Sequence edits in a minibinder against a type II secretion system protein E domain

The target is a bacterial type II secretion system protein E domain-containing protein.

Target sequence: MILIGEIRDTETMEHAIAFAETGHLCLGTLHANNANQALDRIINFFPEERRNQLLMDISSNMKAIISQRLVRTQDGKGRRAAVEILLNTPLIAENILKGHFHNLKEIMTKSRELGMQTFDQALFDLYNEGDISYDEALRNADSVNELRLQIKLKGNRPESSVVMTPLNMVKEETEQQEP

Starting binder sequence: FRRAYALGPLRPPPDGSIVFIVFYKSSDPSAEEEDRLVIRRMVRIAREVAERWARGEEIDPEVFEEIARKYQ

Predicted starting complex, target first:
């Protein structure tokens, strides 16, 4: 396995592809908010005349894009990772080859049985399991209104069964500062 | 393992978002089971990296290799 570190330019991306084509498992990182943004950033490392070849190389050699966000836990004492998982199935590969990155989120949403998931699905699971609050899930969502509706329709947490922190204990600094 | 482009610890960005990209070309189209195992391994590695970052840990290349070996 080869760790490349942060991919910031064409040379690094070309080395990752070359290692994969010679049968090595290769891992790179990017600063990006999700798989779509990561692919856009990668494309922008390359001049336009080289982009079709790059899309072919990605569609052939990329296996997964795993995106992560840190969200606050329900008790406010820690953080959890919400994980988006894109797998390069034939349908995903076809859309990457065509540069149709806007289709990827819908495909991931519909492909949970293949091991894919969006951020909003990960946030739903974390909320539904009691790990994060309703407000934290919505604050971090890519589609706030769609996540709100899913929680309303599919949530099995109709009301917190844990001890709720009283409002006067959460944010008292402003109230105590006003005589 | 080759670390030619490892320039320092893997740190979360200030907004807490980071992407792992996995590159792998199987030599045989009938290697679908091997591909599935590789992907499961990479998801487990990415999840542990995230959990360590949530605890405030930095992940230098040596720590990352230990995590990767843990999930062989």

All structures and binding effects described here are computed predictions, and experiments might show something different.

Trial 1 applies Y5K+A68V to the starting design. Binder Y5, in the first strand, grazes target I4, and binder A68, in the second helix, grazes target M1. The pair is predicted to be neutral and is not kept. K5 only brushes target L3 and I4, while V68 packs against target M1. That small nonpolar gain may be offset by binder I21 losing contact with target I42.

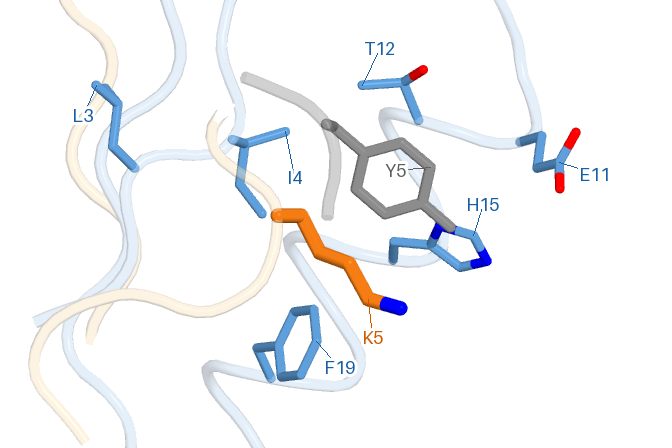
Y5K near target L3, I4 and F19, with the old side chain gray, the new one orange and target residues blue. In every panel, a dashed line is a polar contact in that particular model; the discussion ignores those that don't recur across predictions.

Trial 2 makes I39E+A46K+A54D in the first helix, where the original residues rest against target L87, I66 and R79, respectively. Predicted affinity is far lower, and the starting design remains the running best. The variant cannot be placed reliably, so its contacts are unknown. Burying charges beside nonpolar L87 and I66 is a plausible cause, although no edit is isolated.

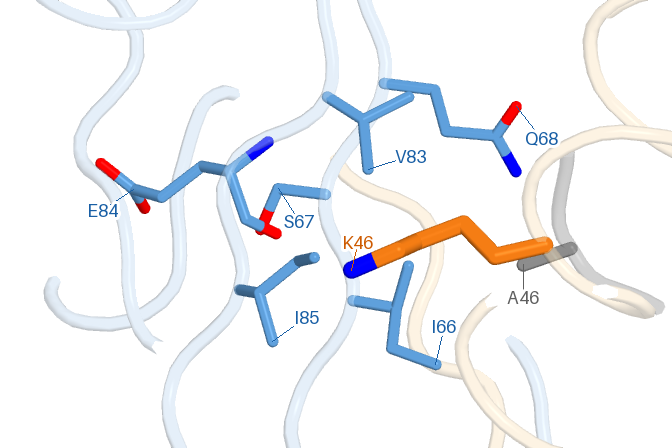
A46K, with the variant overlaid on the earlier pose, near target I66, Q68, V83 and I85.

Trial 3 tests R2P+S17I+A46S. Binder R2 lightly touches target M1, second-strand S17 lies loosely beside target H31 to N33, Q68 and R69, and A46 meets target I66. The variant scores level with the running best and is set aside. P2 has no stable contact, I17 stays as loose as serine, and S46 loses the I66 packing but retains a backbone hydrogen bond to target Q68. A small polar residue therefore seems tolerable at position 46.

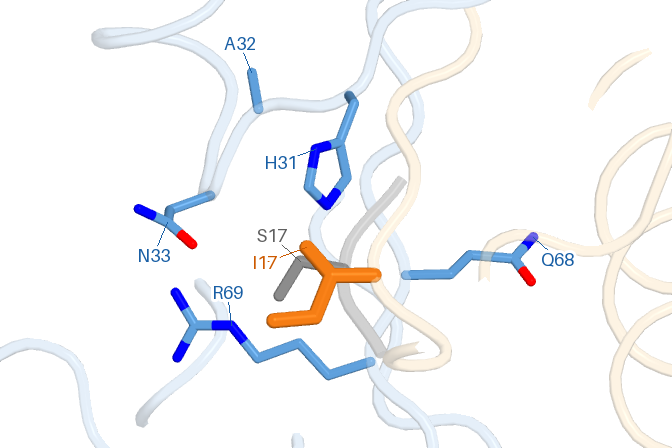
S17I beside target H31, A32, N33, Q68 and R69.

Trial 4 introduces S17Y+Y24R, changing the loosely engaged S17 and a loop tyrosine that lies against target L25 and K63, with a backbone bond to N61. Predicted affinity is essentially unchanged, and neither edit is kept. Y17 packs against target H31 and bonds to Q68, while R24 exchanges the tyrosine's partners for target A20 and E21. Gains and losses may cancel.

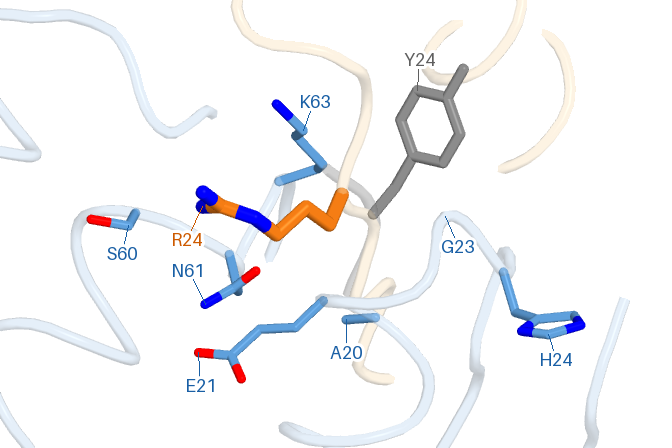
Y24R near target A20, E21, N61 and K63.

Trial 5 combines A4V+F23L+K25R. Binder A4, in the first strand, has no consistent partner. F23, in the second strand, sits among target M13, A16 and M62, and loop residue K25 touches target E21 and N61. The modelled interaction gets stronger, making this the running best. V4 reaches target M1, L23 contacts target A16, N61 and M62 while keeping the backbone bond to C26, and R25 is only lightly engaged. Added nonpolar contact at position 4 or a better fit at 23 could be responsible.

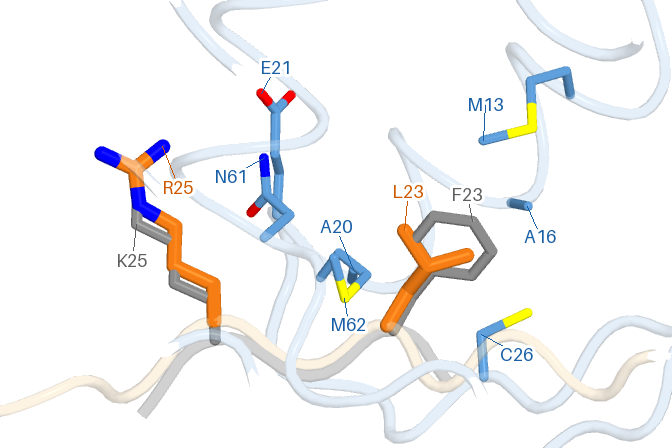
F23L+K25R among target M13, A16, E21, N61 and M62.

Trial 6 makes G16V+Y24N+F64M. Loop residue G16 skims target Q68 to L70, Y24 lies against target L25 and K63, and F64, in the second helix, covers target M1, L3 and L27. The variant scores below the running best and is dropped. V16 grazes target N33 instead, N24 preserves the tyrosine's contacts, and M64 retains only L3. Reduced cover of this hydrophobic patch, or lost glycine flexibility, may explain the decline.

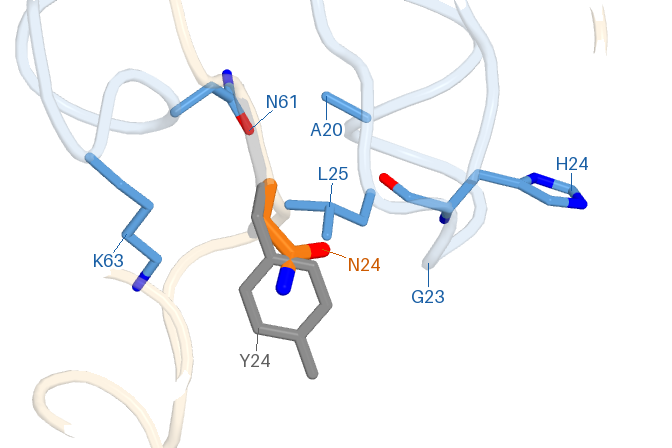
Y24N beside target L25, N61 and K63.

Trial 7 tests P12E+V43F. Loop residue P12 has no lasting target contact, and V43, in the first helix, meets target I66 and I85. Predicted affinity is much higher, and both edits enter the running best. E12 forms a salt bridge with target R79, F43 presents a larger surface to the same isoleucines, and binder W53 gains a backbone hydrogen bond to R79. Charge pairing and fuller hydrophobic packing are both plausible contributors, but cannot be separated here.

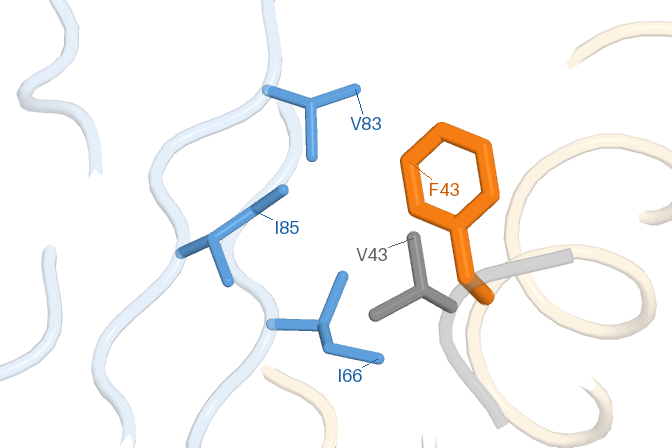
V43F against target I66, V83 and I85.

Trial 8 applies I18F+Y24H+A54K. Second-strand I18 contacts target T29 and H31, Y24 touches target G23 to L25 and K63, and A54 rests on target R79. The combination is predicted to be strongly deleterious and is discarded. F18 packs against target Q68 instead, the new histidine loses target G23 and H24, and K54 stays against R79. The bulkier ring may disturb the strand, since binder F20 loses its Q68 contact, and lysine beside arginine may add repulsion.

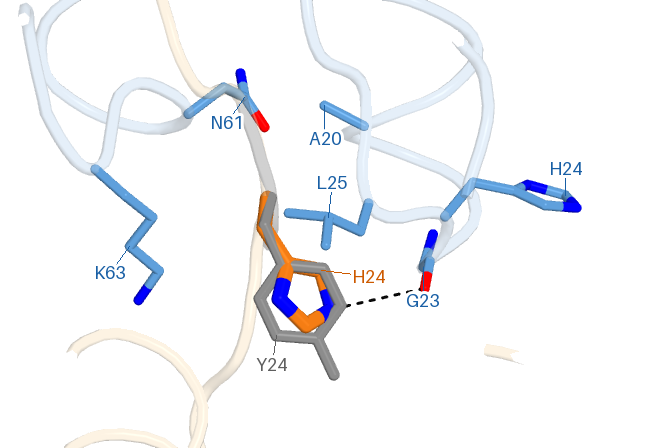
Y24H near target G23, H24, L25 and K63.

Trial 9 introduces A6I+G8E+S17K. First-strand A6 contacts target L3, loop residue G8 grazes target G5, and S17 remains loosely placed near target N33 and R69. This variant scores above the running best and replaces it. I6 keeps the L3 contact. E8 packs against target I4 and G5, bonds to the G5 backbone and forms a salt bridge with target R8. K17 hydrogen-bonds to N33, although it approaches the positive R69. The new polar contacts, with added packing by binder L7 on target I4 and F19, probably outweigh that repulsion.

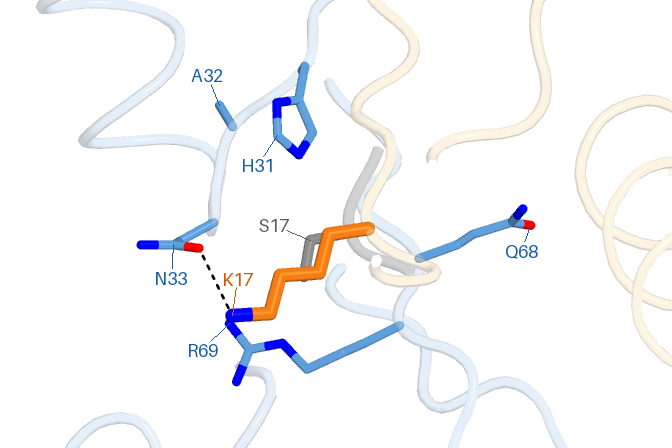
S17K beside target H31, N33, Q68 and R69.

Trial 10 makes F20Y+D35S+A46V. Second-strand F20 lies on target L27, T29 and Q68. In the first helix, D35 forms a salt bridge with target K63 and A46 touches target I66. The modelled interaction stays about as strong, so the running best stands. Y20 trades Q68 packing for I66, S35 hydrogen-bonds to K63, and V46 keeps I66 but loses its backbone bond to Q68. The replacement contacts appear roughly equivalent, suggesting that this salt bridge is dispensable.

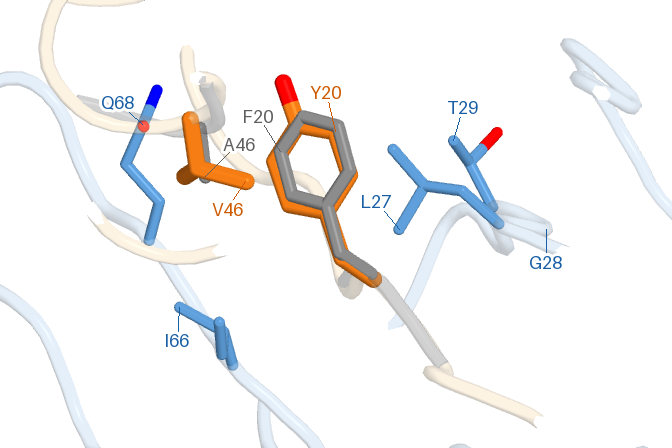
F20Y+A46V near target L27, T29, I66 and Q68.

Trial 11 tests V4M+M42W+A68Y. Binder V4 and A68 now only skim target M1, while M42, in the first helix, contacts target M1, L25 and L27. The variant scores far below the running best and is rejected. M4 packs against M1, but W42 leaves M1 and L25 to lie on target L27 and I66, and Y68 finds no stable partner. Binder L7 and E8 also lose packing, so the added bulk may displace the binder's N-terminal segment.

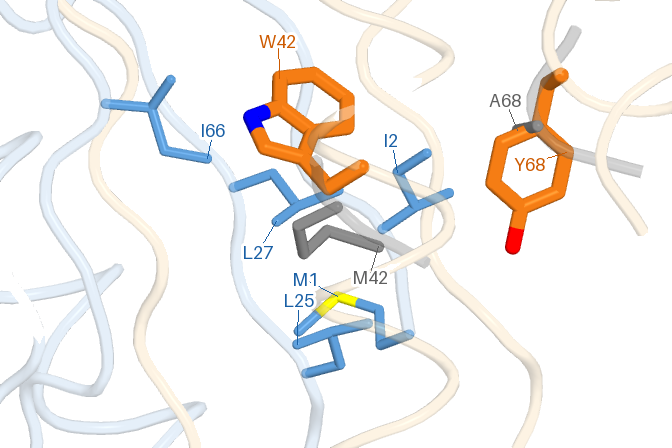
M42W+A68Y near target M1, L25, L27 and I66.

Trial 12 applies R3D+V19S. Loop residue R3 makes a backbone bond with target M1, and second-strand V19 nestles among target A32, N34, A38 and S67. The edits are predicted to be neutral and are not carried forward. D3 keeps the backbone bond. S19 preserves backbone pairing with target L30 and adds hydrogen bonds to A32 and S67, which probably compensate for lost packing in this partly polar site.

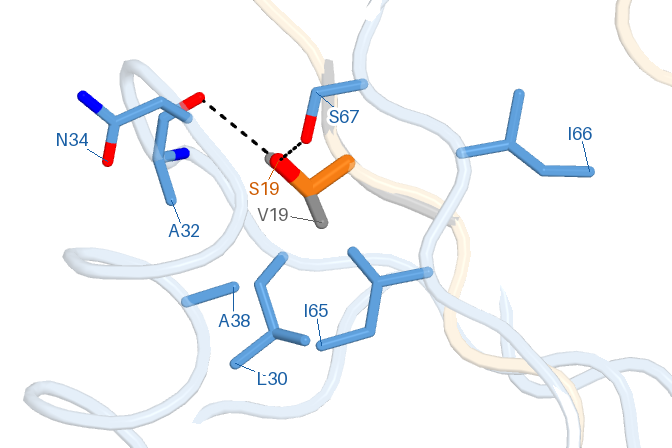
V19S among target L30, A32, N34, A38 and S67.

Trial 13 introduces L23Q+R47P. Binder L23 sits against target A16 and M62, whereas R47, in the first helix, hardly reaches target Q68. The modelled interaction gets much weaker, and the edits are dropped. No dependable bound arrangement emerges. Glutamine would bring a polar amide into a hydrophobic site and proline could break the helix, so either might account for the loss.

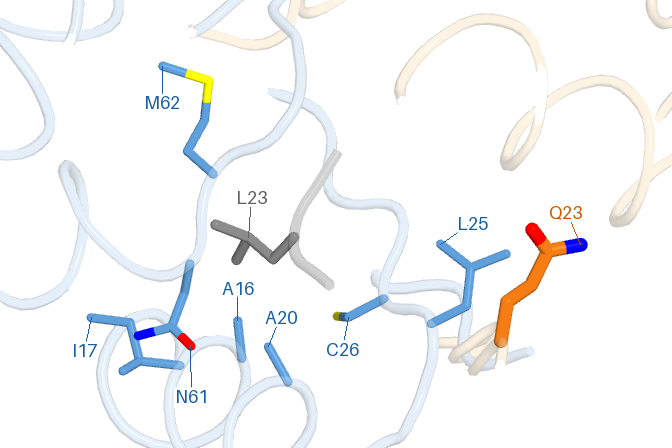
L23Q, with the variant overlaid on the earlier pose, near target A16, C26 and M62.

Trial 14 makes V22A+Y24R. Second-strand V22 packs against target A64, and Y24 contacts target H24, L25 and K63. Predicted affinity is much lower, leaving the running best in place. A22 keeps its backbone bonds but loses the packing, R24 retains the tyrosine's partners, and binder Y5 and L7 lose backbone bonds to target M1 and L3. Because Y24R is tolerated in trial 4, V22A is the likelier cause, though the arginine has a different background and placement there.

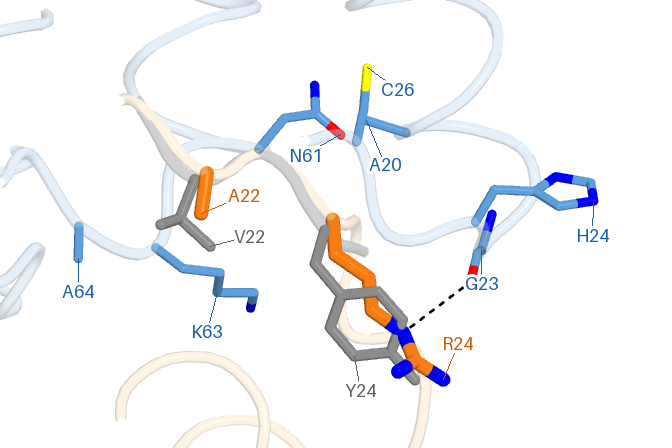
V22A+Y24R near target G23, H24, N61, K63 and A64.

Trial 15 combines I18L+F20Y+R41Y. Binder I18 touches target T29, F20 covers target L27, T29 and Q68, and first-helix R41 brushes target M1 and L25. The variant scores about the same as the running best and is not adopted. L18 adds packing on Q68, Y20 again shifts from Q68 to target I66, and Y41 settles against M1 and L25. The conservative strand edits seem to preserve the fit, but the contacts do not clearly explain why extra packing brings no gain.

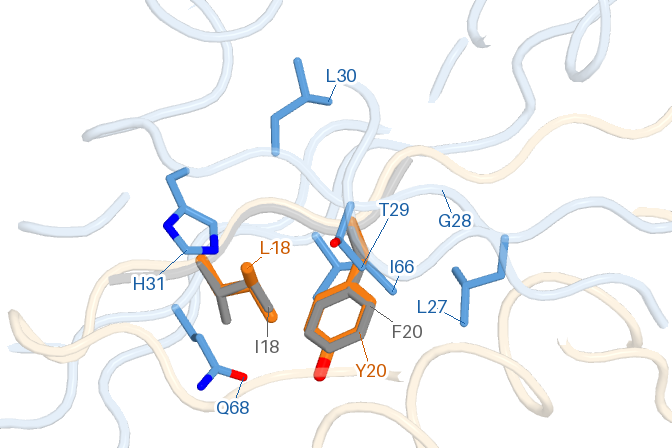
I18L+F20Y beside target L27, T29, I66 and Q68.

Trial 16 tests E8R+V19E+F64H. Binder E8 pairs with target R8, V19 occupies the site between target A32, A38 and S67, and F64 lies on target M1 and L3. The set is predicted to be highly deleterious and is discarded. The new arginine faces the like-charged target R8, and H64 has no persistent contact. E19 gains hydrogen bonds to target A32, N34 and S67, but may pay for burying its charge. Repulsion and lost hydrophobic cover probably contribute as well.

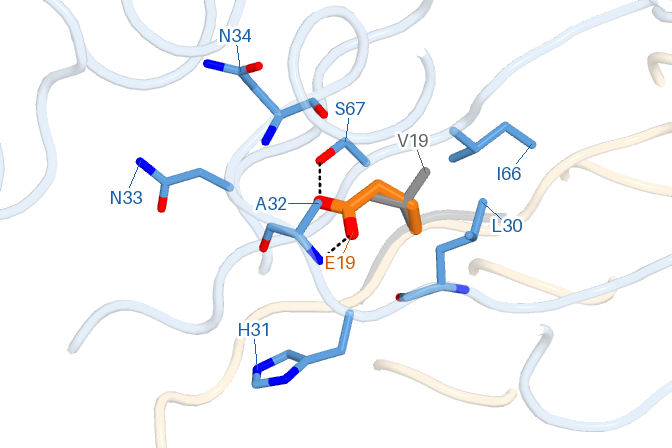
V19E among target L30, A32, N34 and S67.

Trial 17 applies V19P+M42S. Binder V19 contacts target A32, N34, A38 and S67, and M42 spans target M1, L25 and L27. The modelled interaction gets far weaker, and neither edit is kept. P19 loses N34 and S67, while S42 only grazes target L25, L27 and I66. Proline lacks a backbone NH and may distort the strand, and serine is probably too small and polar to replace methionine.

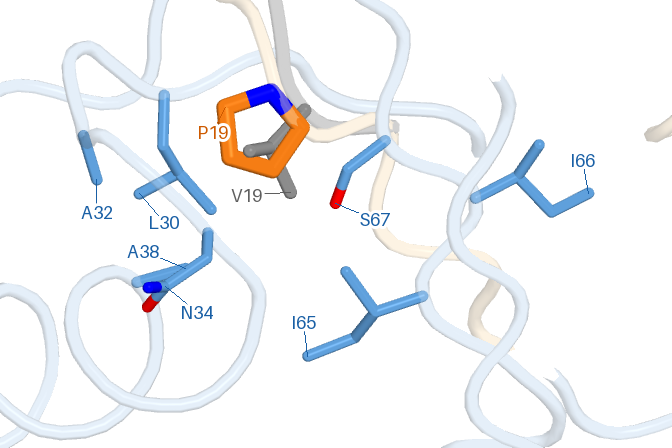
V19P among target L30, A32, N34, A38 and S67.

The best design overall comes from trial 9 and carries A4V+A6I+G8E+P12E+S17K+F23L+K25R+V43F. Its predicted affinity is far higher than that of the starting design, and its interface is modelled with confidence.

Final binder sequence: FRRVYILEPLREPPDGKIVFIVLYRSSDPSAEEEDRLVIRRMFRIAREVAERWARGEEIDPEVFEEIARKYQ

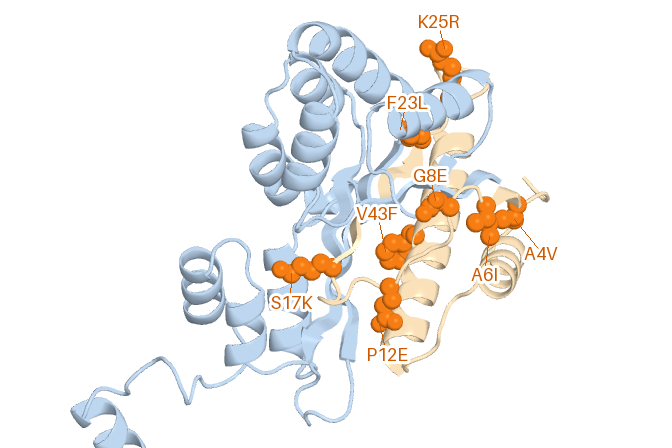
The final complex, with the target pale blue, the binder pale orange and side chains that differ from the start as orange spheres.

The predictions favor a binder whose second strand, positions 18 to 23, pairs through its backbone with target C26 to L30 on one side and K63 to Q68 on the other. Its side chains are mainly hydrophobic: isoleucine or leucine at 18, valine or serine at 19, phenylalanine or tyrosine at 20, isoleucine at 21, valine at 22 and leucine at 23. The helices add nonpolar cover, with binder M42 and F64 over target M1, L3, L25 and L27, binder I39 and F43 against target L87 and I85, and a small residue at 46 beside target I66.

Around this core, the favored designs pair the binder's N-terminal backbone with target M1 to G5, and place glutamate at 8 beside target R8 and lysine at 17 beside target N33. Glutamate at 12 accompanies a large predicted gain, although its salt bridge to target R79 is absent from the final interface. Since all edits are tested in groups, these individual preferences remain inferences. With that caveat, the predictions argue against charged or polar residues at binder positions 23, 39 and 64, charge at 19 or 46, positive residues at 8 or 54, proline within the second strand or first helix, a smaller residue at 22, an aromatic ring at 18, and a much larger or smaller side chain at 42.